# Antibody variants against a DUF1778 domain-containing protein

The target is a DUF1778 domain-containing protein from Betaproteobacteria: MTASTEISERAMAVVGESTGTFMLGKELDILMAERARLLKVAGAAAQFVALMESRALPQSVATEAELLAETVNALPEDTLRDALASITRAK

The starting antibody Fv, numbered sequentially along its heavy and light chains: VH: EVQLVQSGAEVKKPGSSVKVSCKASGGLSLLNVISWVRQAPGQGLEWMGAIIIINGVANYAQKFQGRVTITADESTSTAYMELSSLRSEDTAVYYCARSRILKHVLQYWGQGTLVTVSS VL: NFMLTQPHSVSESPGKTVTISCTRSSGSITSSKVQWYQQRPGSAPTTVIYENNKRPSGVPDRFSGSIDSSSNSASLTISGLKTEDEADYYCQSYDSSTTELIFGGGTKLTVL

Here is the predicted structure of the unmutated complex.
């Protein structure tokens, strides 16, 4: 490989990397904000499901409560812990 | 892989209390529920109560309300059942068993702890 | 609480089919899911059917569960009986009004 080709490839990599890094960083910020909001919903749902285990469940909401319990039970442990932490800090 | 290991057999006098431990060797998930089930010699299975790990709330069978206390220590992955005011009819094998929240199948069982109450 | 009533014992020959019933005394059998446990002498129970008709991994497909709304009962059916199936069998459901697990009285299966 010639030194001229190598210099051109490095220059294009630097320009491409800077532009791509900026756009990727912005997309990550959006996704992380959305994740944070969804974690609060998941945390509230998990606490609610725990209460349903301890209390009589009204017949009128039984189907919806079962769906909520199924989705909470499908959460990975790490995600559940993050979700519960997110609502504790949010007061 | 999941294993519930209970404390050893106990011999108790009437009027005393017993506390049985149940350690989850793979750890306890927040979504776990630990039930306690007993079986008197030659008899069937009898649910005593359970603890919900995520909020630490215990539910008790009406028959045992006031005599049983179920607790858990998440840091040691251990649940406990304490039965007070023991009588001879409390002689039984006591099992811990694990389910997930709102999934009422007892999927994993401990080996059982024989508690003998004799004068 | 409701009760779950099982026959005290059932017996059948190897290779044949047996059905163990579990009848709910009040409220509908369909109000909660039904589990079935197998207990061999000296051992803790193990799950053979959960959520009415599902088999855990490792349980042979000759074990099946069903619900009959008209008789308000659940059933465990074991086909192709083997001597290793000789055990006590318990049904179990959940009483949402009291937040309690309810066990049937148990059935001793003898394979002759």
């Amino acid at each position: 490989m010639t030194a001229s080709t190598e210099i051109s490839e490095r220059a294009m990599a630097v320009v491409g990397e800077s532009t791509g890094t900026f756009m990727l960083g912005k997309e990550l910020d959006i996704l992380m904000a959305e994740r944070a909001r969804l974690l609060k919903v998941a945390g509230a749902a998990a606490q609610f499901v725990a209460l349903m285990e301890s209390r009589a469940l009204p017949q009128s909401v039984a189907t919806e409560a079962e769906l909520l319990a199924e989705t909470v039970n499908a959460l990975p442990e790490d995600t559940l812990r993050d979700a519960l932490a997110s609502i504790t800090r949010a007061k | 892989e999941v294993q519930l290991v209970q404390s050893g057999a106990e011999v108790k006098k009437p009027g005393s209390s017993v506390k049985v431990s149940c350690k989850a060797s793979g750890g306890l998930s927040l979504l776990n529920v630990i039930s306690w089930v007993r079986q008197a010699p030659g008899q069937g299975l009898e649910w005593m109560g359970a603890i919900i790990i995520i909020n630490g709330v215990a539910n008790y069978a009406q028959k045992f309300q006031g005599r049983v206390t179920i607790t858990a220590d998440e840091s040691t992955s251990t649940a406990y059942m304490e039965l007070s005011s023991l009588r001879s009819e409390d002689t039984a094998v006591y099992y811990c068993a694990r389910s997930r929240i709102l999934k009422h199948v007892l999927q994993y069982w401990g080996q059982g702890t024989l508690v003998t109450v004799s004068s | 609480n409701f009760m779950l009533t099982q026959p005290h014992s059932v017996s059948e020959s190897p290779g044949k089919t047996v059905t163990i019933s579990c009848t709910r005394s009040s409220g509908s059998i369909t109000s909660s899911k039904v589990q079935w446990y197998q207990q061999r002498p000296g051992s803790a129970p193990t799950t053979v059917i959960y959520e009415n008709n599902k088999r855990p991994s490792g349980v042979p497909d000759r074990f099946s569960g069903s619900i009959d709304s008209s008789s308000n009962s659940a059933s465990l059916t074991i086909s192709g009986l083997k001597t290793e199936d000789e055990a006590d069998y318990y049904c179990q459901s959940y009483d949402s009004s009291t937040t309690e697990l309810i066990f049937g009285g148990g059935t001793k299966l003898t394979v002759l």

Every structure and every effect on binding described here is a computed prediction, not a measurement.

(1) Q: What does heavy I101W do in CDR-H3? A: It is expected to hurt, so the starting design remains the baseline. Heavy I101 rests against target V49, A50 and E53, while its backbone hydrogen-bonds to target N73. With tryptophan, the complex cannot be modelled reliably. The large ring may not fit against this helical surface, but there are no dependable contacts to confirm that.

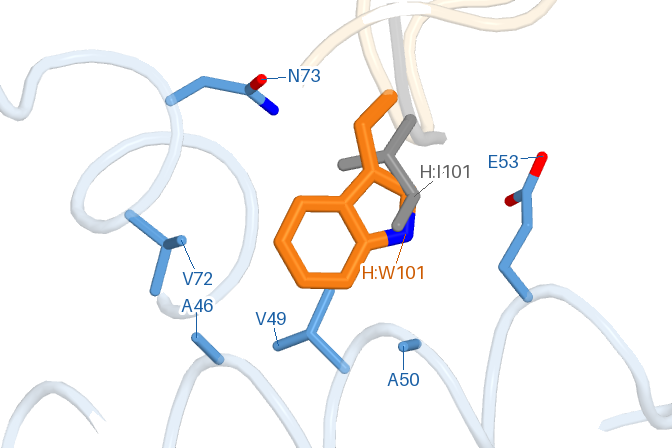
Heavy I101W near target V49, A50, E53 and N73, with the old side chain gray, the new one orange and target residues blue. Each close-up shows one of several predicted models, with close polar atoms joined by dashes; the description keeps to bonds found in a majority of the models.

(2) Q: How does light S96R fare in CDR-L3? A: Predicted affinity increases, and the swap joins the baseline. Serine only grazes the target loop at R55, A56 and L57. Arginine hydrogen-bonds to target Q59, lies against A62 and forms a salt bridge with E66, so its longer reach probably accounts for the gain. Meanwhile, target S54 gains contact with heavy V57 and loses it with light T99.

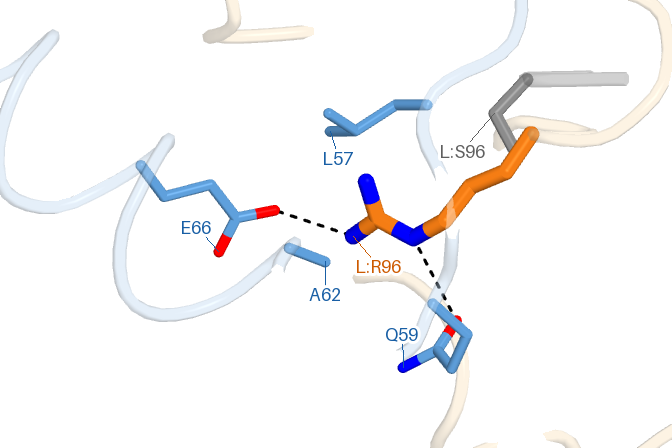
Light S96R with target L57, Q59, A62 and E66.

(3) Q: What happens when heavy I52H puts a ring into CDR-H2? A: The variant ranks lower, and isoleucine stays. Heavy I52 touches target E53 and S54, whereas histidine keeps only E53. Heavy N59 also loses its hydrogen bond to the backbone of target E53, which suggests that the rigid ring unsettles its surroundings.

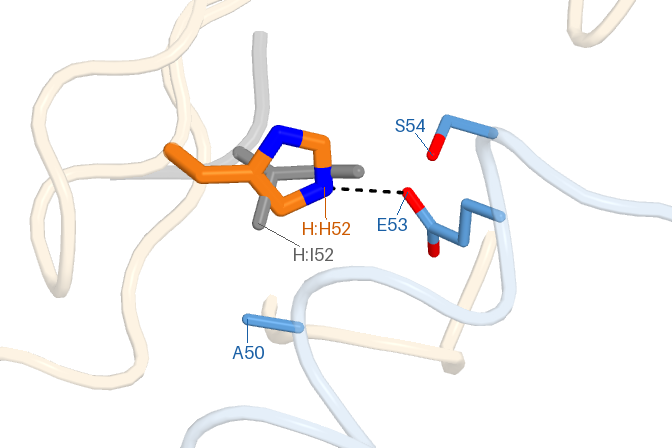
Heavy I52H beside target A50, E53 and S54.

(4) Q: Light R96F trades a charge for an aromatic ring; what follows? A: The swap is predicted to be harmless but no better, so arginine remains. The polar links to target Q59 and E66 disappear. Phenylalanine still reaches target A62, however, and adds packing and a backbone-to-backbone hydrogen bond with target L57. These contacts seem to make up for the lost ones.

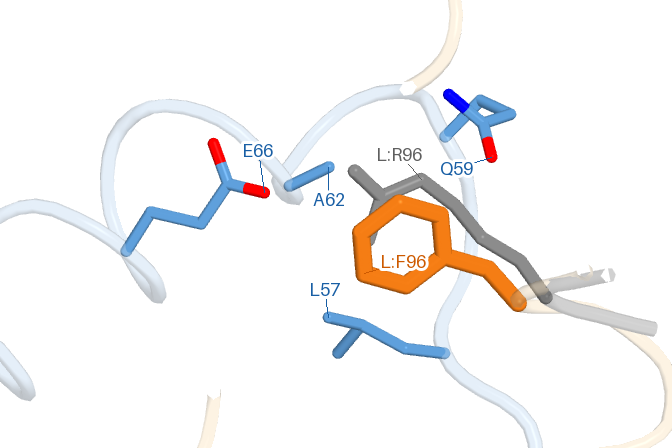
Light R96F among target L57, Q59, A62 and E66.

(5) Q: How does the more hydrophobic heavy N55V compare in CDR-H2? A: It is expected to reduce affinity and is dropped. Asparagine skims target A50 and L51, and valine packs against both. Heavy I52 gains contact with target A50 and light T99 with target E53, while heavy V57 leaves target S54. The contacts do not readily explain the decline.

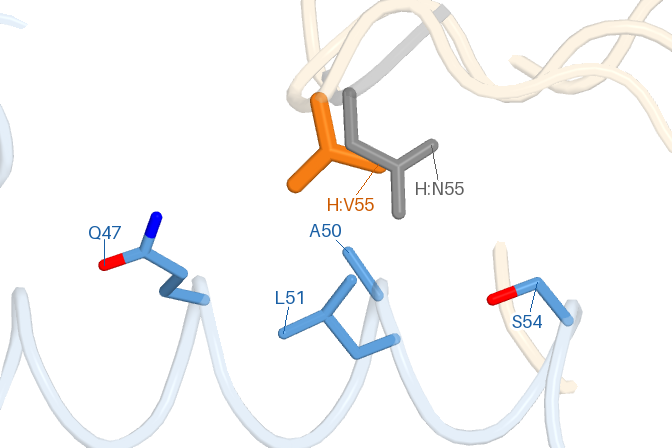
Heavy N55V near target Q47, A50, L51 and S54.

(6) Q: What about heavy N55H at the same position? A: Predicted affinity is about the same, and the baseline keeps asparagine. Histidine settles against target A50, and heavy V57 again parts from target S54. Because that loss accompanies both histidine and valine, it is unlikely to explain the valine result alone.

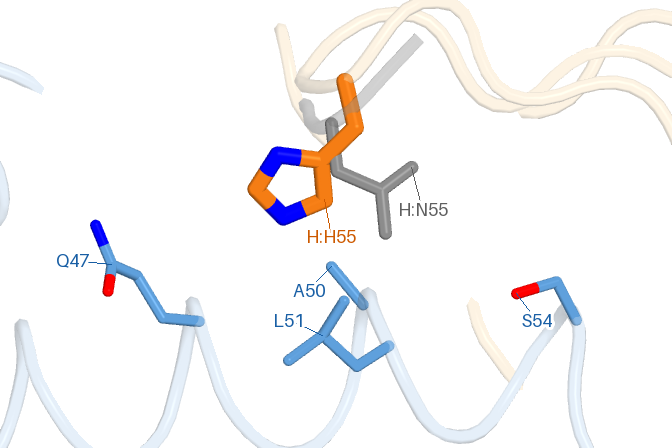
Heavy N55H alongside target Q47, A50, L51 and S54.

(7) Q: What comes of heavy R100P in CDR-H3? A: It ranks level with the baseline and is not adopted. Arginine leans on target N73, which proline hardly reaches, while neighbouring heavy I101 picks up contact with target E53. Arginine's contact here appears dispensable, or at least easy to offset.

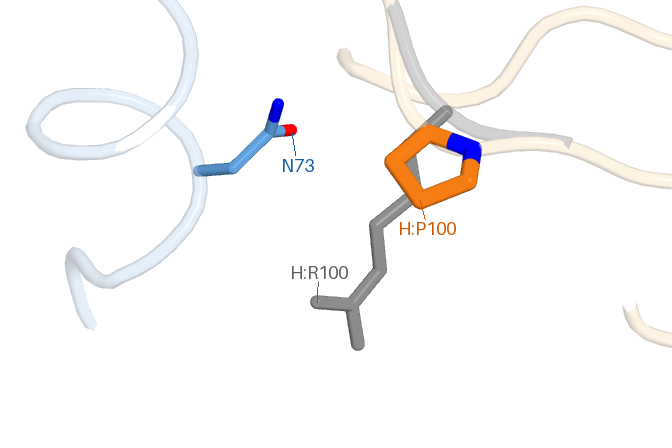
Heavy R100P next to target N73.

(8) Q: Light S97E adds a negative charge to CDR-L3; with what effect? A: It is expected to make little difference, and serine stays. Both side chains merely brush target A56. The position probably lies at the rim of the interface, where the new charge finds no partner.

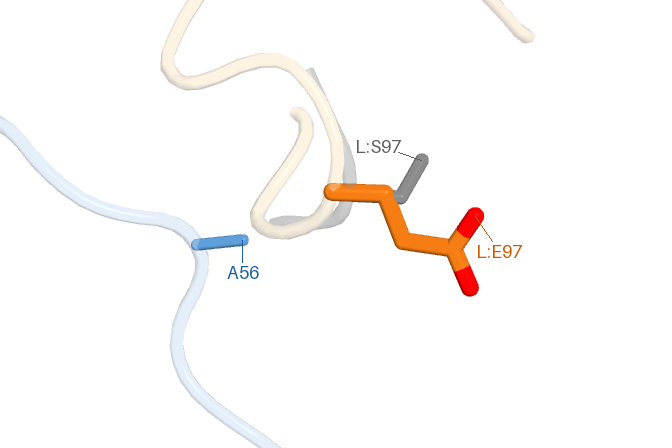
Light S97E beside target A56.

(9) Q: How does the conservative swap heavy R100K turn out? A: It is predicted to be helpful, and lysine is carried forward. Lysine packs against target N73 as arginine does, and elsewhere heavy V57 loses touch with target S54. Its slimmer charged tip may be easier to accommodate, but the contacts offer no clear reason for the gain.

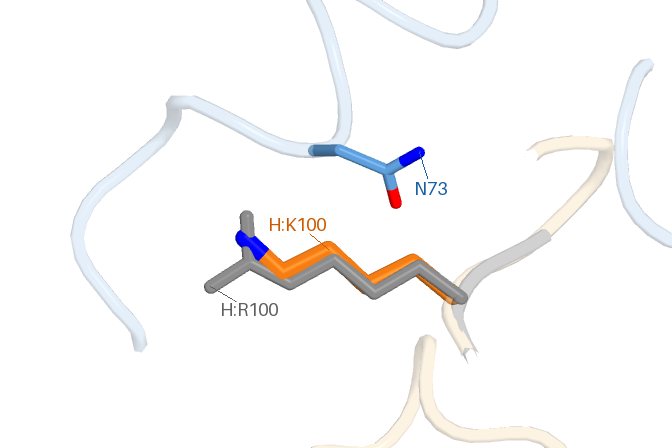
Heavy R100K with target N73.

(10) Q: Where does light Y94P in CDR-L3 rank? A: About even with the baseline, which keeps tyrosine. Tyrosine has only glancing contact with target E53 and R55, and proline has no lasting contact at all. Light R96 gives up its hydrogen bond to target Q59 for packing and a backbone hydrogen bond with target L57, while heavy N59 loses its bond to the backbone of target E53. The changes may roughly cancel.

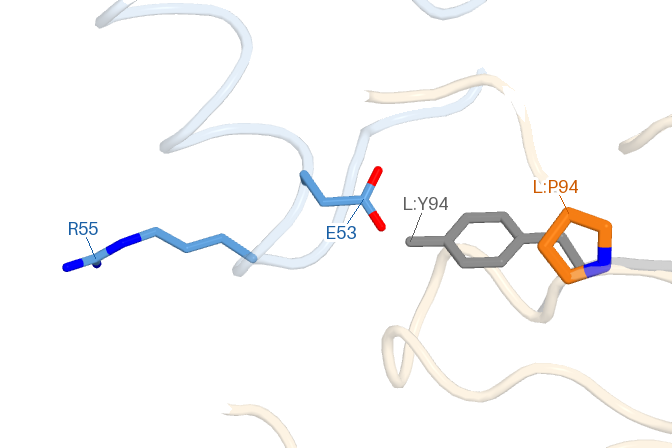
Light Y94P near target E53 and R55.

(11) Q: What results when heavy L31N makes CDR-H1 more polar? A: The swap is expected to enhance affinity and enters the baseline. Leucine lies against target V72, N73 and L80. Asparagine concentrates on target N73, packing against it and hydrogen-bonding to its backbone. Heavy L30 gains packing with target E77 and L80, and heavy I52 shifts from target S54 to A50. Heavy S29 loses its hydrogen bond to target E77, and heavy I101 its contact with target A50. The amide's bond and the closer seating of heavy L30 plausibly outweigh those losses.

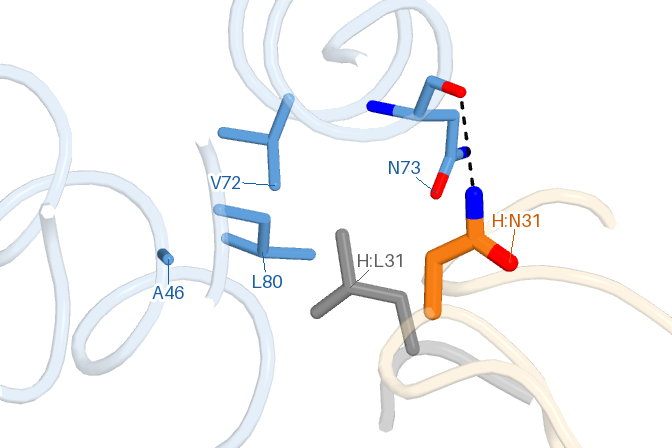
Heavy L31N among target A46, V72, N73 and L80.

(12) Q: What does an amide do in CDR-L3, as light R96N? A: Predicted affinity decreases, so arginine is retained. Asparagine hydrogen-bonds to the backbone of target L57 but gives up target Q59, A62 and E66. It seems too short to span the gap between the target's loop and the adjoining helix.

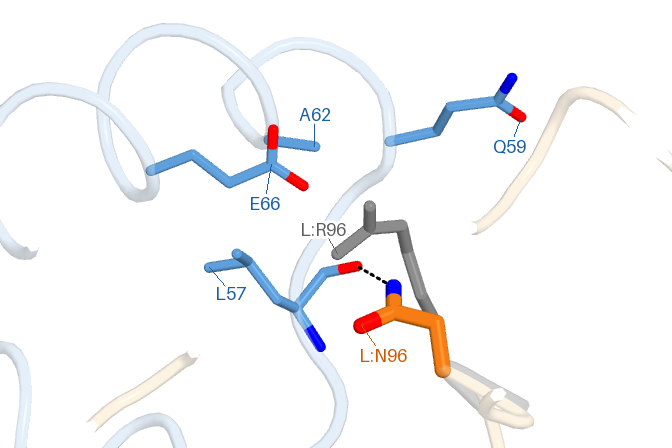
Light R96N with target L57, Q59, A62 and E66.

(13) Q: And how does light R96T compare? A: It ranks lower and is set aside. Threonine loses arginine's contacts and only skirts target A56 and L57, and the backbone of light S31 loses its hydrogen bond to target Q59. Serine, asparagine and threonine all trail arginine here, while phenylalanine matches it. Reaching target A62 may therefore matter more than carrying a charge.

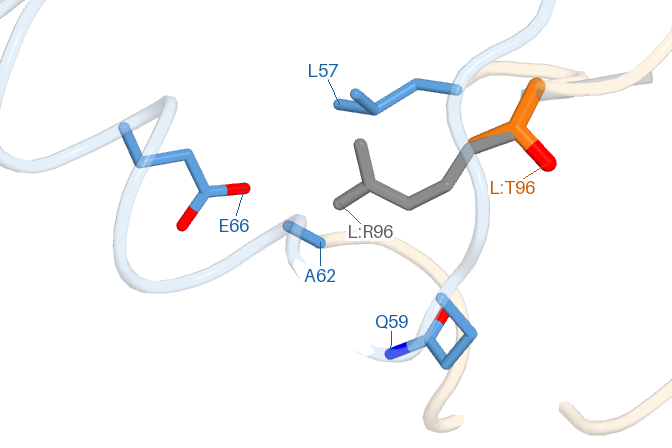
Light R96T beside target L57, Q59, A62 and E66.

(14) Q: Heavy L102G removes a CDR-H3 side chain; what is the outcome? A: It is predicted to be neutral, and leucine stays. Packing against target V49, M52, E53, A65 and A69 vanishes, but the backbone still hydrogen-bonds to target E53. Heavy N31 trades its packing and backbone-directed bond at target N73 for a bond to that residue's side chain. The contacts do not explain why so much packing is expendable, though the backbone bond at heavy 102 may be what counts.

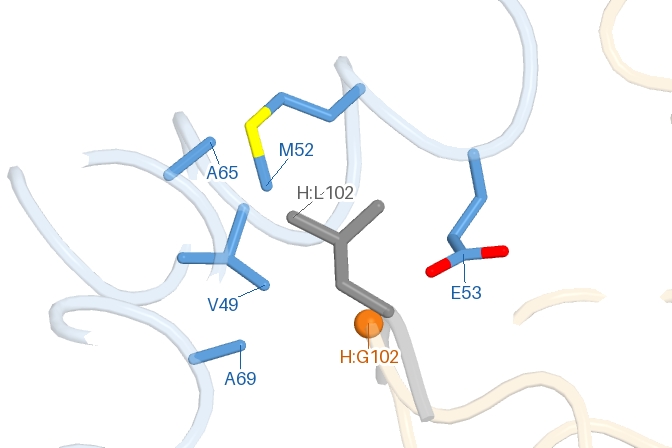
Heavy L102G near target V49, M52, E53, A65 and A69.

(15) Q: What is the effect of heavy I52N? A: Predicted affinity holds roughly steady, and the baseline is unchanged. Isoleucine now touches target A50 and E53, and asparagine keeps only A50. Heavy H104 loses its hydrogen bond to target E53, and light T99 its contact with target S54. A large hydrophobic side chain is apparently not required here.

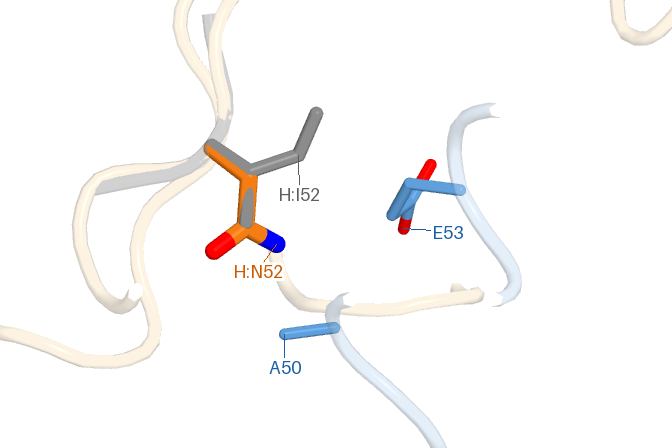
Heavy I52N with target A50 and E53.

(16) Q: Heavy V33K places a positive charge in CDR-H1, near target E53; how does it fare? A: It is predicted to be very harmful and is rejected. Valine scarcely meets target E53, while lysine packs against it and forms a salt bridge. But heavy H104 and N59 both lose their hydrogen bonds to that residue, and heavy N59 also leaves target S54. Although heavy N31 gains a hydrogen bond to target N73, lysine seems to displace a network worth more than anything it adds.

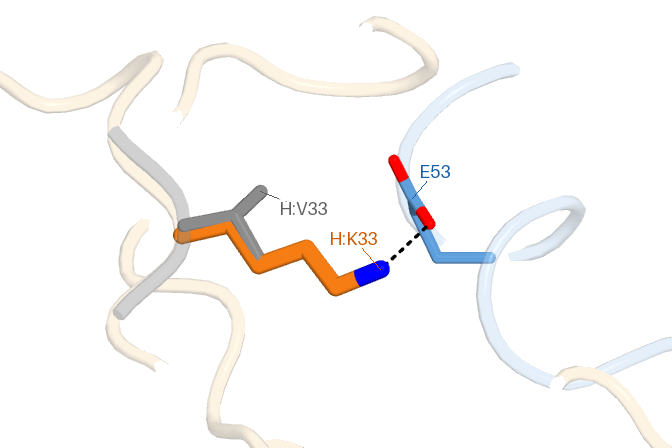
Heavy V33K next to target E53.

(17) Q: What does heavy I101R bring to CDR-H3? A: Predicted affinity decreases sharply, so isoleucine remains. Arginine preserves the packing against target V49 and the backbone hydrogen bond to target N73, and also touches target A50 and bonds to the backbone of A46. Heavy S29 regains its bond to target E77, while heavy I54 loses target A50. Given the tryptophan result, the site probably dislikes extra bulk, and partly burying a charge among nonpolar residues could add to the cost.

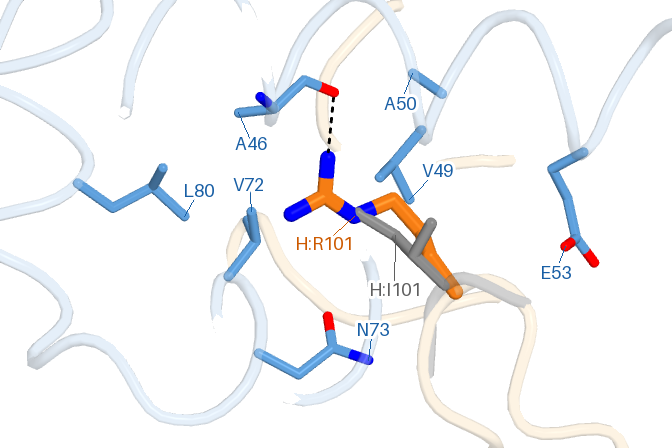
Heavy I101R among target A46, V49, A50 and N73.

(18) Q: How does heavy I52T compare in CDR-H2? A: It ranks higher and becomes the baseline. Threonine keeps the contact with target A50 and releases target E53. Asparagine does the same, but threonine spares the contacts of heavy H104 and light T99. With histidine's earlier decline in mind, a small branched side chain may suit this spot because it leaves the bonds around target E53 undisturbed.

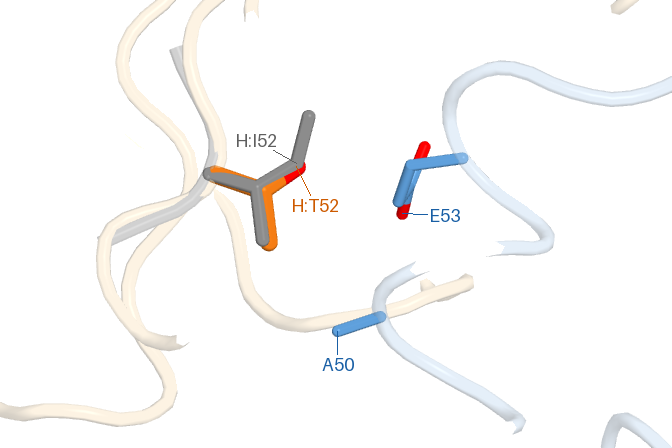
Heavy I52T beside target A50 and E53.

The best design overall carries heavy L31N + I52T + R100K and light S96R. It ranks far higher than the start, and its interface is predicted with confidence.

Its sequence: VH: EVQLVQSGAEVKKPGSSVKVSCKASGGLSLNNVISWVRQAPGQGLEWMGAITIINGVANYAQKFQGRVTITADESTSTAYMELSSLRSEDTAVYYCARSKILKHVLQYWGQGTLVTVSS VL: NFMLTQPHSVSESPGKTVTISCTRSSGSITSSKVQWYQQRPGSAPTTVIYENNKRPSGVPDRFSGSIDSSSNSASLTISGLKTEDEADYYCQSYDRSTTELIFGGGTKLTVL

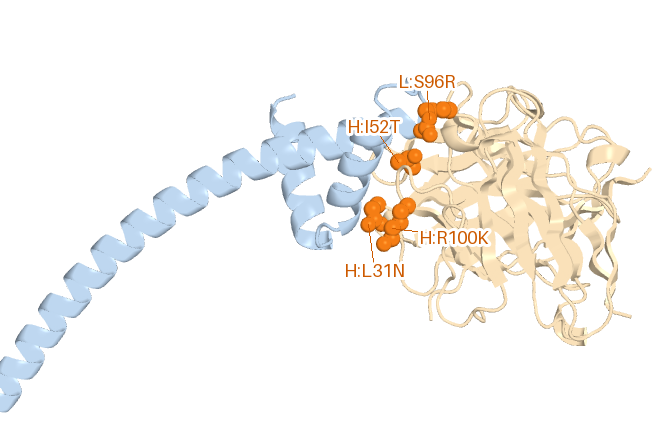
The whole final complex, with the target pale blue, the binder pale orange and the side chains that differ from the start as orange spheres.

The predictions favor a binder that keeps its hydrogen bonds to target E53 and N73. Target E53 is held by heavy H104, heavy N59 and the backbone of heavy L102, with light T99 packed alongside. Target N73 is held by the backbone of heavy I101 and by heavy 31, where asparagine is preferred to leucine. Heavy L30 and I54 add hydrophobic cover, the former over target L80 and L84 and the latter over A50 and L84.

Among the side chains tried, the predictions prefer a compact hydrophobic isoleucine at heavy 101, a small threonine at heavy 52 and lysine at heavy 100. At light 96 they favor a residue large enough to reach target A62, either arginine or phenylalanine. Light 94, light 97 and heavy 102 tolerate the swaps made there. The predictions disfavor tryptophan or arginine at heavy 101, histidine at heavy 52, valine at heavy 55, short side chains at light 96, and a lysine at heavy 33 that takes target E53 from its existing partners.